Redesigning a minibinder for a GCN5-related N-acetyltransferase

The target is a GCN5-related N-acetyltransferase from Gammaproteobacteria.

Target sequence: MEIRQATQNDLTSFFSYLNDHLSDNGDGETQLFQPMSKVESSVNAAMKSRFTAGINTEIFHQGWRRLWLAFDDNKKIVGHIDIRGHAENHTKHRVLLGMGVDRSVRRFGIGKQLINQMLEWVADEPLIEFIDLWVLSNNLAAQKLYISTGFQKCGEIKDMFKIDGKSLSYTVMSRATVIAHS

Starting binder sequence: MTKSQYEQVEETFAKKFGDDKRPAFRKVLSYDEETGEVFANEDDDDATDEETRQALEAVYMVQEAQQ

All structures and outcomes here are computed predictions, not experimental measurements.

How does Y31F stack up against the starting design on binding? Prediction: roughly level. The binder's Tyr31 lies in the first strand and has no lasting contact with the target, and neither does phenylalanine. Removing the hydroxyl seems to matter little here, and the starting design stays.

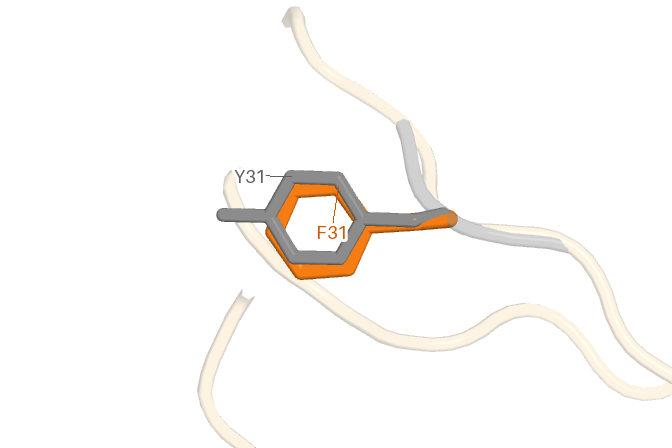
The Y31F swap, with the old side chain gray and the new one orange; target residues, blue in these close-ups, are too distant to appear. The close-ups each come from a single predicted structure, whose polar contacts are dashed; the discussion ignores those that don't recur across predictions.

What is the expected effect of E42A on binding? Prediction: little or none. The binder's loop residue Glu42 hydrogen bonds to the backbone of the target's Gly109, whereas alanine only grazes the target's Lys144. The neighbouring Asp43 also loses its salt bridge to the target's Arg107. Both links appear dispensable in this setting, but the swap gains nothing and is dropped.

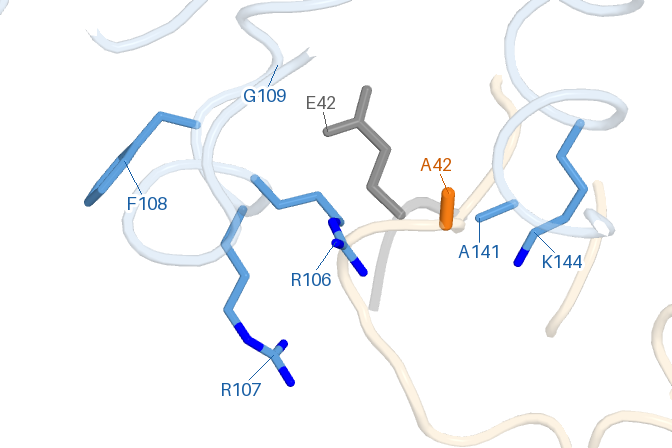
The E42A swap beside the target's Arg106, Arg107, Phe108, Gly109, Ala141 and Lys144.

Is D45Y+T52W a gain, a loss or a wash? Prediction: a loss. Binder position 45, in a loop, makes no regular target contact with either side chain. In the third helix, Trp52 rests against the target's Leu140 and Lys144, as threonine does. Meanwhile, the binder's Asn41 loses its backbone hydrogen bond to Lys144, and Asp43 its salt bridge to Arg107. The bulky indole may disturb that loop, though the swaps cannot be judged separately. Neither is kept.

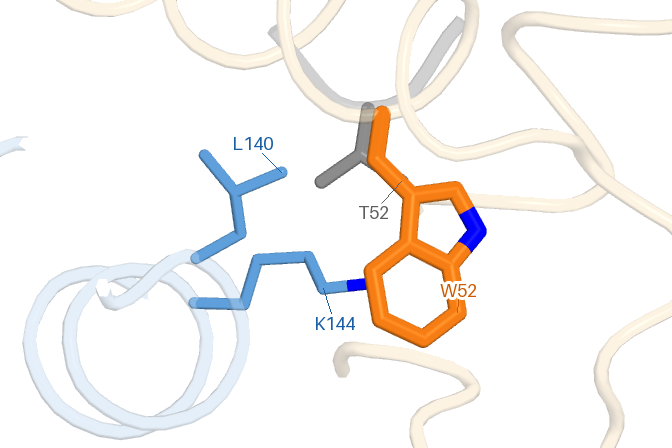
The T52W swap with the target's Leu140 and Lys144.

Where does T52S stand against the starting design? Prediction: ahead of it. Serine preserves the contacts with the target's Leu140 and Lys144 and adds a hydrogen bond to Lys144. In the binder's second strand, Val38 gains a backbone hydrogen bond to the target's Lys112 and a contact with its Ser148, although Glu42 lets go of Gly109. Shedding threonine's methyl group may let the hydroxyl find the lysine and the binder settle more closely. This becomes the best design so far.

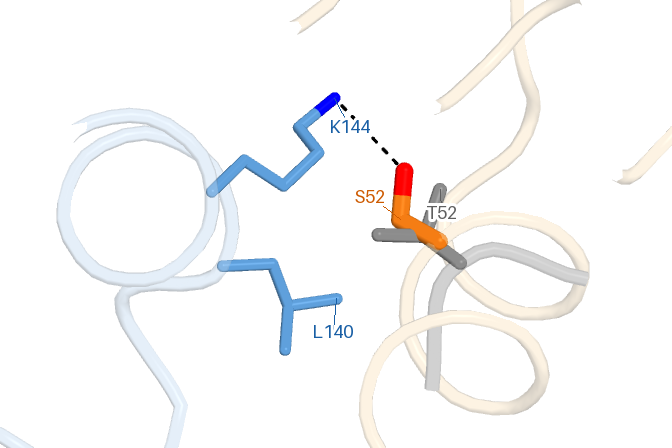
The T52S swap with the target's Leu140 and Lys144.

In short, what should D43S+S52T do to binding? Prediction: weaken it. The binder's Ser43 still touches the target's Arg107, but lacks the charge for aspartate's salt bridge. Restoring Thr52 removes the hydrogen bond to the target's Lys144, and the binder's Val38 parts from Ser148. Undoing the helpful serine could explain the decline by itself, so the cost of D43S is uncertain. The best design so far retains Asp43 and Ser52.

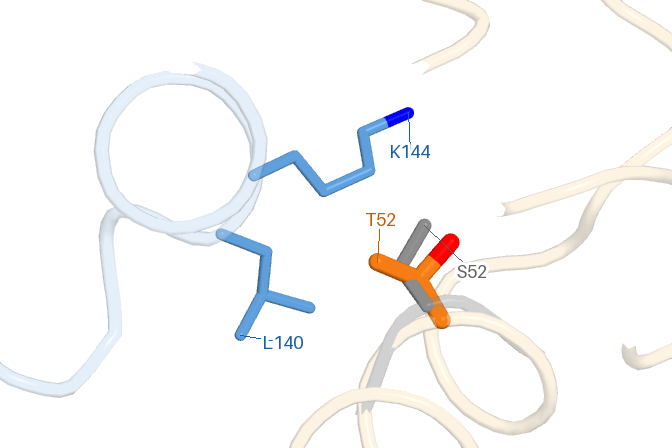
The S52T swap with the target's Leu140 and Lys144.

A quick check on A40H+S52E: gain, loss or wash? Prediction: a large loss. In the binder's second strand, Ala40 touches the target's Lys144; histidine also reaches Leu145 and hydrogen bonds to Ser148. Glu52 replaces serine's hydrogen bond to Lys144 with a salt bridge. Yet the binder's Leu29 leaves the target's Ile147, and Val38 loses both Lys112 and Ser148. Larger side chains around Lys144 may prop the surfaces apart, outweighing their attractive new bonds. Either swap could be responsible, and both are discarded.

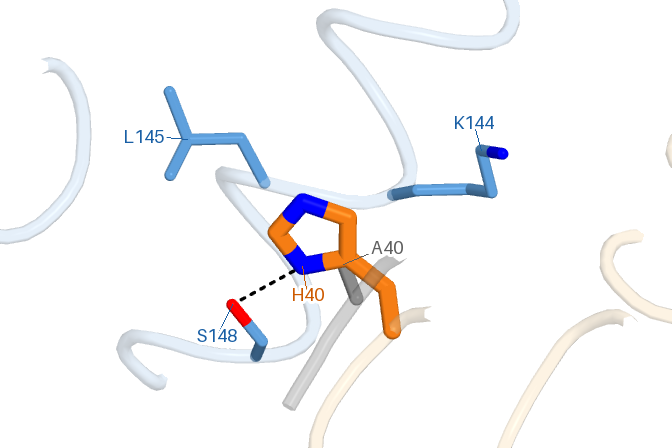
The A40H swap with the target's Lys144, Leu145 and Ser148.

How does D49S compare with the best design so far? Prediction: about even. Asp49, in the binder's third helix, leans on the target's Leu140, which the shorter serine scarcely reaches. A carboxylate is no special match for leucine, so perhaps little is sacrificed. Asp49 stays.

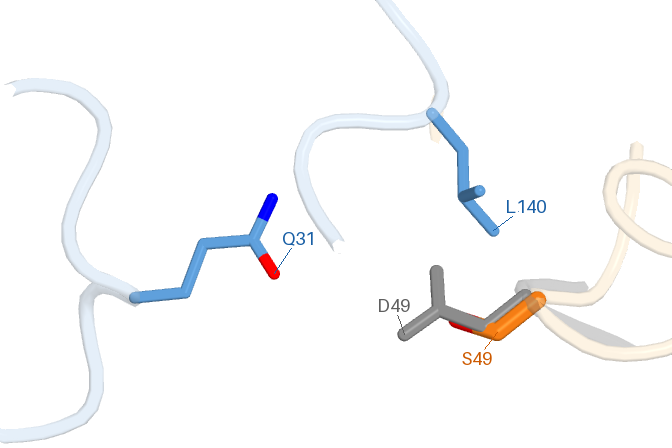
The D49S swap near the target's Gln31 and Leu140.

What effect is expected from E42D+S52T? Prediction: weaker binding. The binder's Glu42 now only skims the target around Arg106 to Lys112, and at Leu145. Aspartate settles against Arg107, while the binder's Asp43 loses its close packing there. Thr52 again gives up the hydrogen bond to the target's Lys144, and the Val38 contact with Ser148 disappears too. This echoes the earlier return to threonine and says little about Asp42 alone. The pair is set aside.

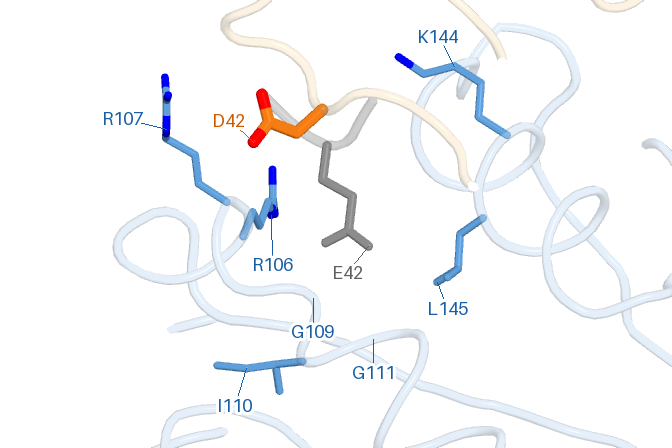
The E42D swap among the target's Arg106, Arg107, Gly109, Ile110, Gly111, Lys144 and Leu145.

Does Y60W come out as a gain, a loss or a wash? Prediction: a large loss. Tyr60, in the binder's third helix, lies against the target's Ile147, Lys153 and Met173 and hydrogen bonds to Gln143. Tryptophan keeps the packing partners but not the hydrogen bond, and the binder's Gln63 loses its bond to the backbone of the target's Phe151. The site seems to favor tyrosine's particular shape and hydroxyl over a larger aromatic surface. Tyr60 is retained.

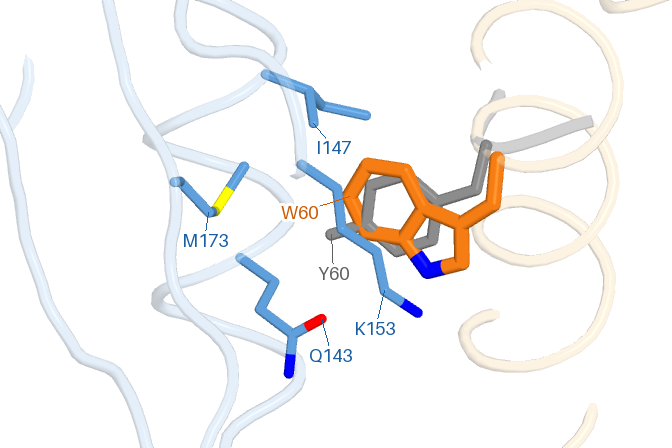
The Y60W swap with the target's Gln143, Ile147, Lys153 and Met173.

How does E37F measure up to the best design so far? Prediction: behind it. Glu37, in the binder's second strand, forms a salt bridge with the target's Lys112. Phenylalanine cannot, and only brushes the target's Ile147 and Ser148. The binder shifts, bringing its Phe39 against Lys144 and Ile147 and its Asp44 against Arg107, while Leu29 loses Ile147 and Val38 loses Lys112 and Ser148. The charge pair probably helps hold the strand in position. Glu37 stays.

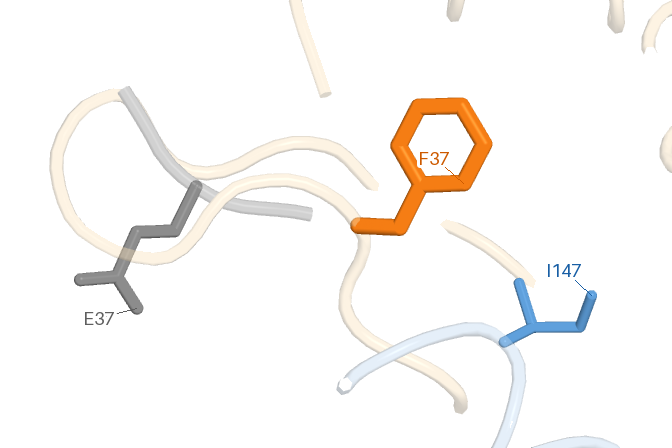
The E37F swap near the target's Ile147, with the old binder overlaid on the new pose.

Briefly, what is A40P expected to do to binding? Prediction: enhance it. The binder's Ala40 meets only the target's Lys144, while proline also reaches Leu145 and Ser148. Histidine reached those residues too, but this time no other contacts are lost. A compact, nonpolar ring may fill the space without crowding it, and could also stiffen the backbone. Pro40 joins Ser52 in the best design so far.

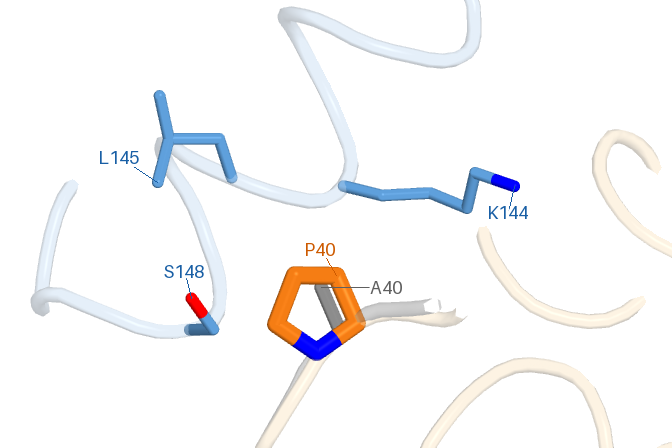
The A40P swap with the target's Lys144, Leu145 and Ser148.

Gain, loss or wash for D43L+R53K? Prediction: a loss. The binder's Asp43 nestles against the target's Arg107 in a salt bridge, while uncharged leucine hardly meets it. In the third helix, Lys53 makes fuller contact with the target's Leu140 than arginine does. The missing charge pair is a plausible cause, but the swaps come together, and that bridge vanished without penalty in the E42A design. Neither swap is carried forward.

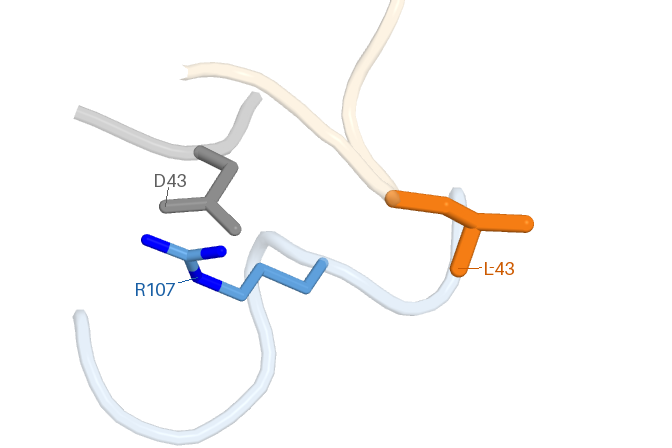
The D43L swap beside the target's Arg107, with the old binder superimposed on the new pose.

How does E42F fare against the best design so far? Prediction: it falls behind. The binder's Glu42 currently rests against the target's Arg107. Phenylalanine contacts the target's Ala141 and Leu145 instead, and the binder's Phe39 comes away from Lys112. Since alanine was tolerated earlier, the trouble is more likely the ring's bulk than the missing charge. Glu42 remains.

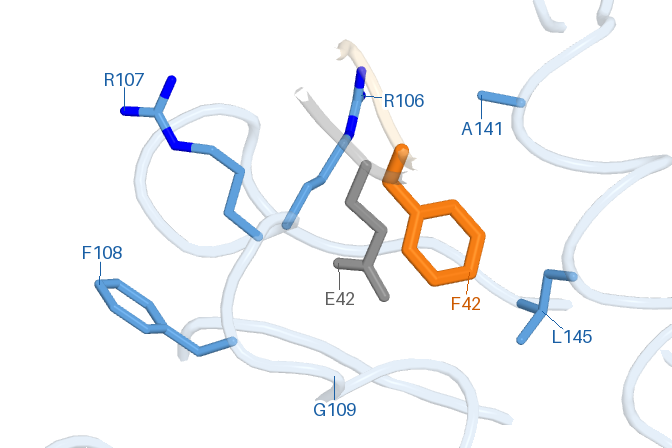
The E42F swap with the target's Arg106, Arg107, Phe108, Gly109, Ala141 and Leu145.

What change in binding should V9I bring? Prediction: essentially none. Position 9 is in the binder's first helix, where neither valine nor the slightly larger isoleucine keeps contact with the target. The swap is not adopted.

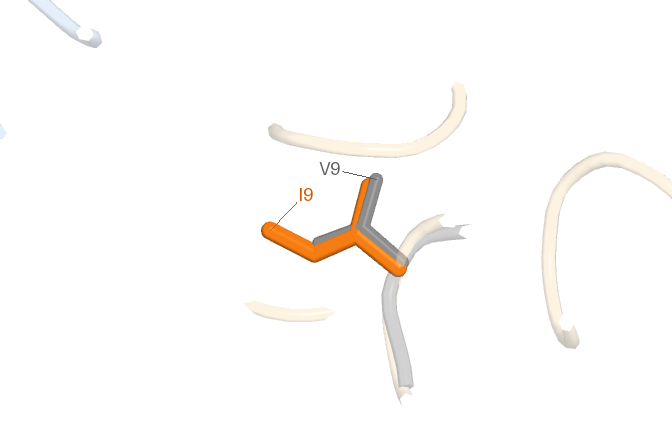
The V9I swap, with no target residue near enough to be shown.

Would you call D20G+F39K a gain, a loss or a wash? Prediction: a wash. Position 20, in the binder's second helix, stays clear of the target before and after. In the second strand, Phe39 lies against the target's Lys112, but lysine has no sustained contact, and Val38 loses its backbone hydrogen bond to Lys112. The contacts do not explain why this costs so little. The best design so far is unchanged.

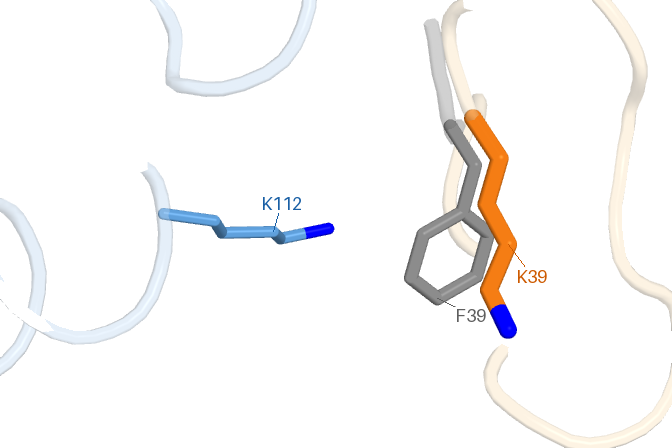
The F39K swap next to the target's Lys112.

How does K27R+L56I stack up against the best design so far? Prediction: ahead of it. Position 27, in the binder's second helix, has no persistent target contact as lysine or arginine. In the third helix, Leu56 touches the target's Leu140, Gln143, Lys144 and Ile147, and isoleucine keeps all but Gln143. Its different branching might fit this largely nonpolar patch better, but no new contact explains the gain, and neither swap is tested alone. Both are kept.

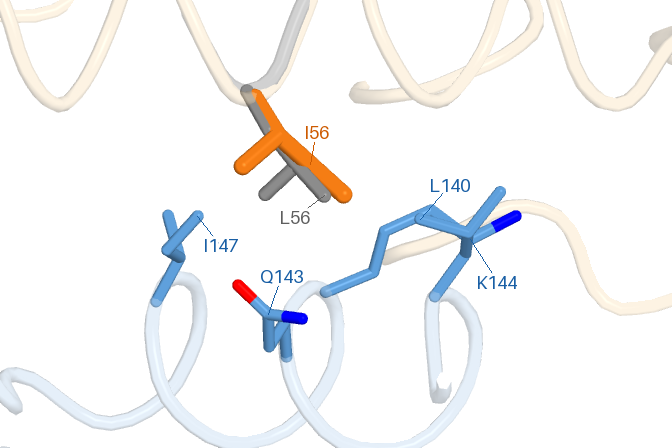
The L56I swap with the target's Leu140, Gln143, Lys144 and Ile147.

The best design overall carries K27R+A40P+T52S+L56I. It is predicted to bind far better than the starting design, and its interface is modelled with confidence.

Final binder sequence: MTKSQYEQVEETFAKKFGDDKRPAFRRVLSYDEETGEVFPNEDDDDATDEESRQAIEAVYMVQEAQQ

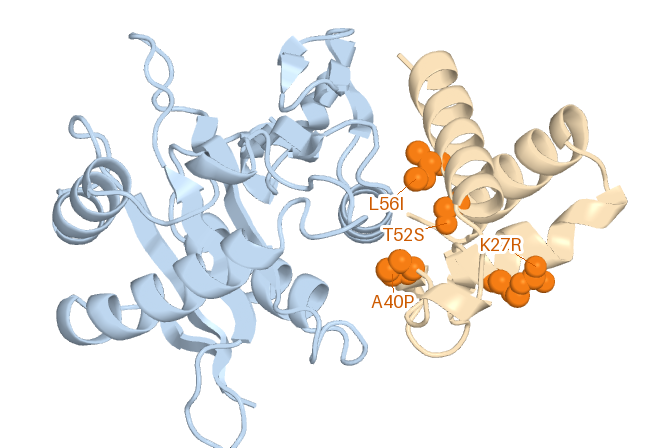
The whole final complex, with the target pale blue, the binder pale orange and the side chains that differ from the start as orange spheres.

So what does this target want from a binder? The predictions favor a close fit around the target helix bearing Leu140, Gln143, Lys144 and Ile147. Beside Lys144, they prefer a small hydrogen-bonding serine at binder position 52 and a compact proline at 40. Aliphatic side chains at 56 and 59 cover Ile147, with isoleucine at 56 favored in the company of Arg27. Position 60 is best served by tyrosine, which combines packing with a hydrogen bond to Gln143, while the binder's Gln63 bonds to the target backbone at Phe151 and Lys153.

Acidic binder residues complement the target's nearby positive charges. Glu37 pairs with Lys112 and, in the final model, Asp43 with Arg107 and Asp44 with Arg106. Of these, Glu37 has the clearest support.

The predictions discourage phenylalanine at binder positions 37 and 42, tryptophan at 60 and a return to threonine at 52. Larger side chains at 52 also fare poorly, though they appear only alongside other swaps. The changes tried at 9, 20, 31, 39 and 49 make little predicted difference. Throughout, a new contact seems worth having only if the rest of the binder can stay well seated.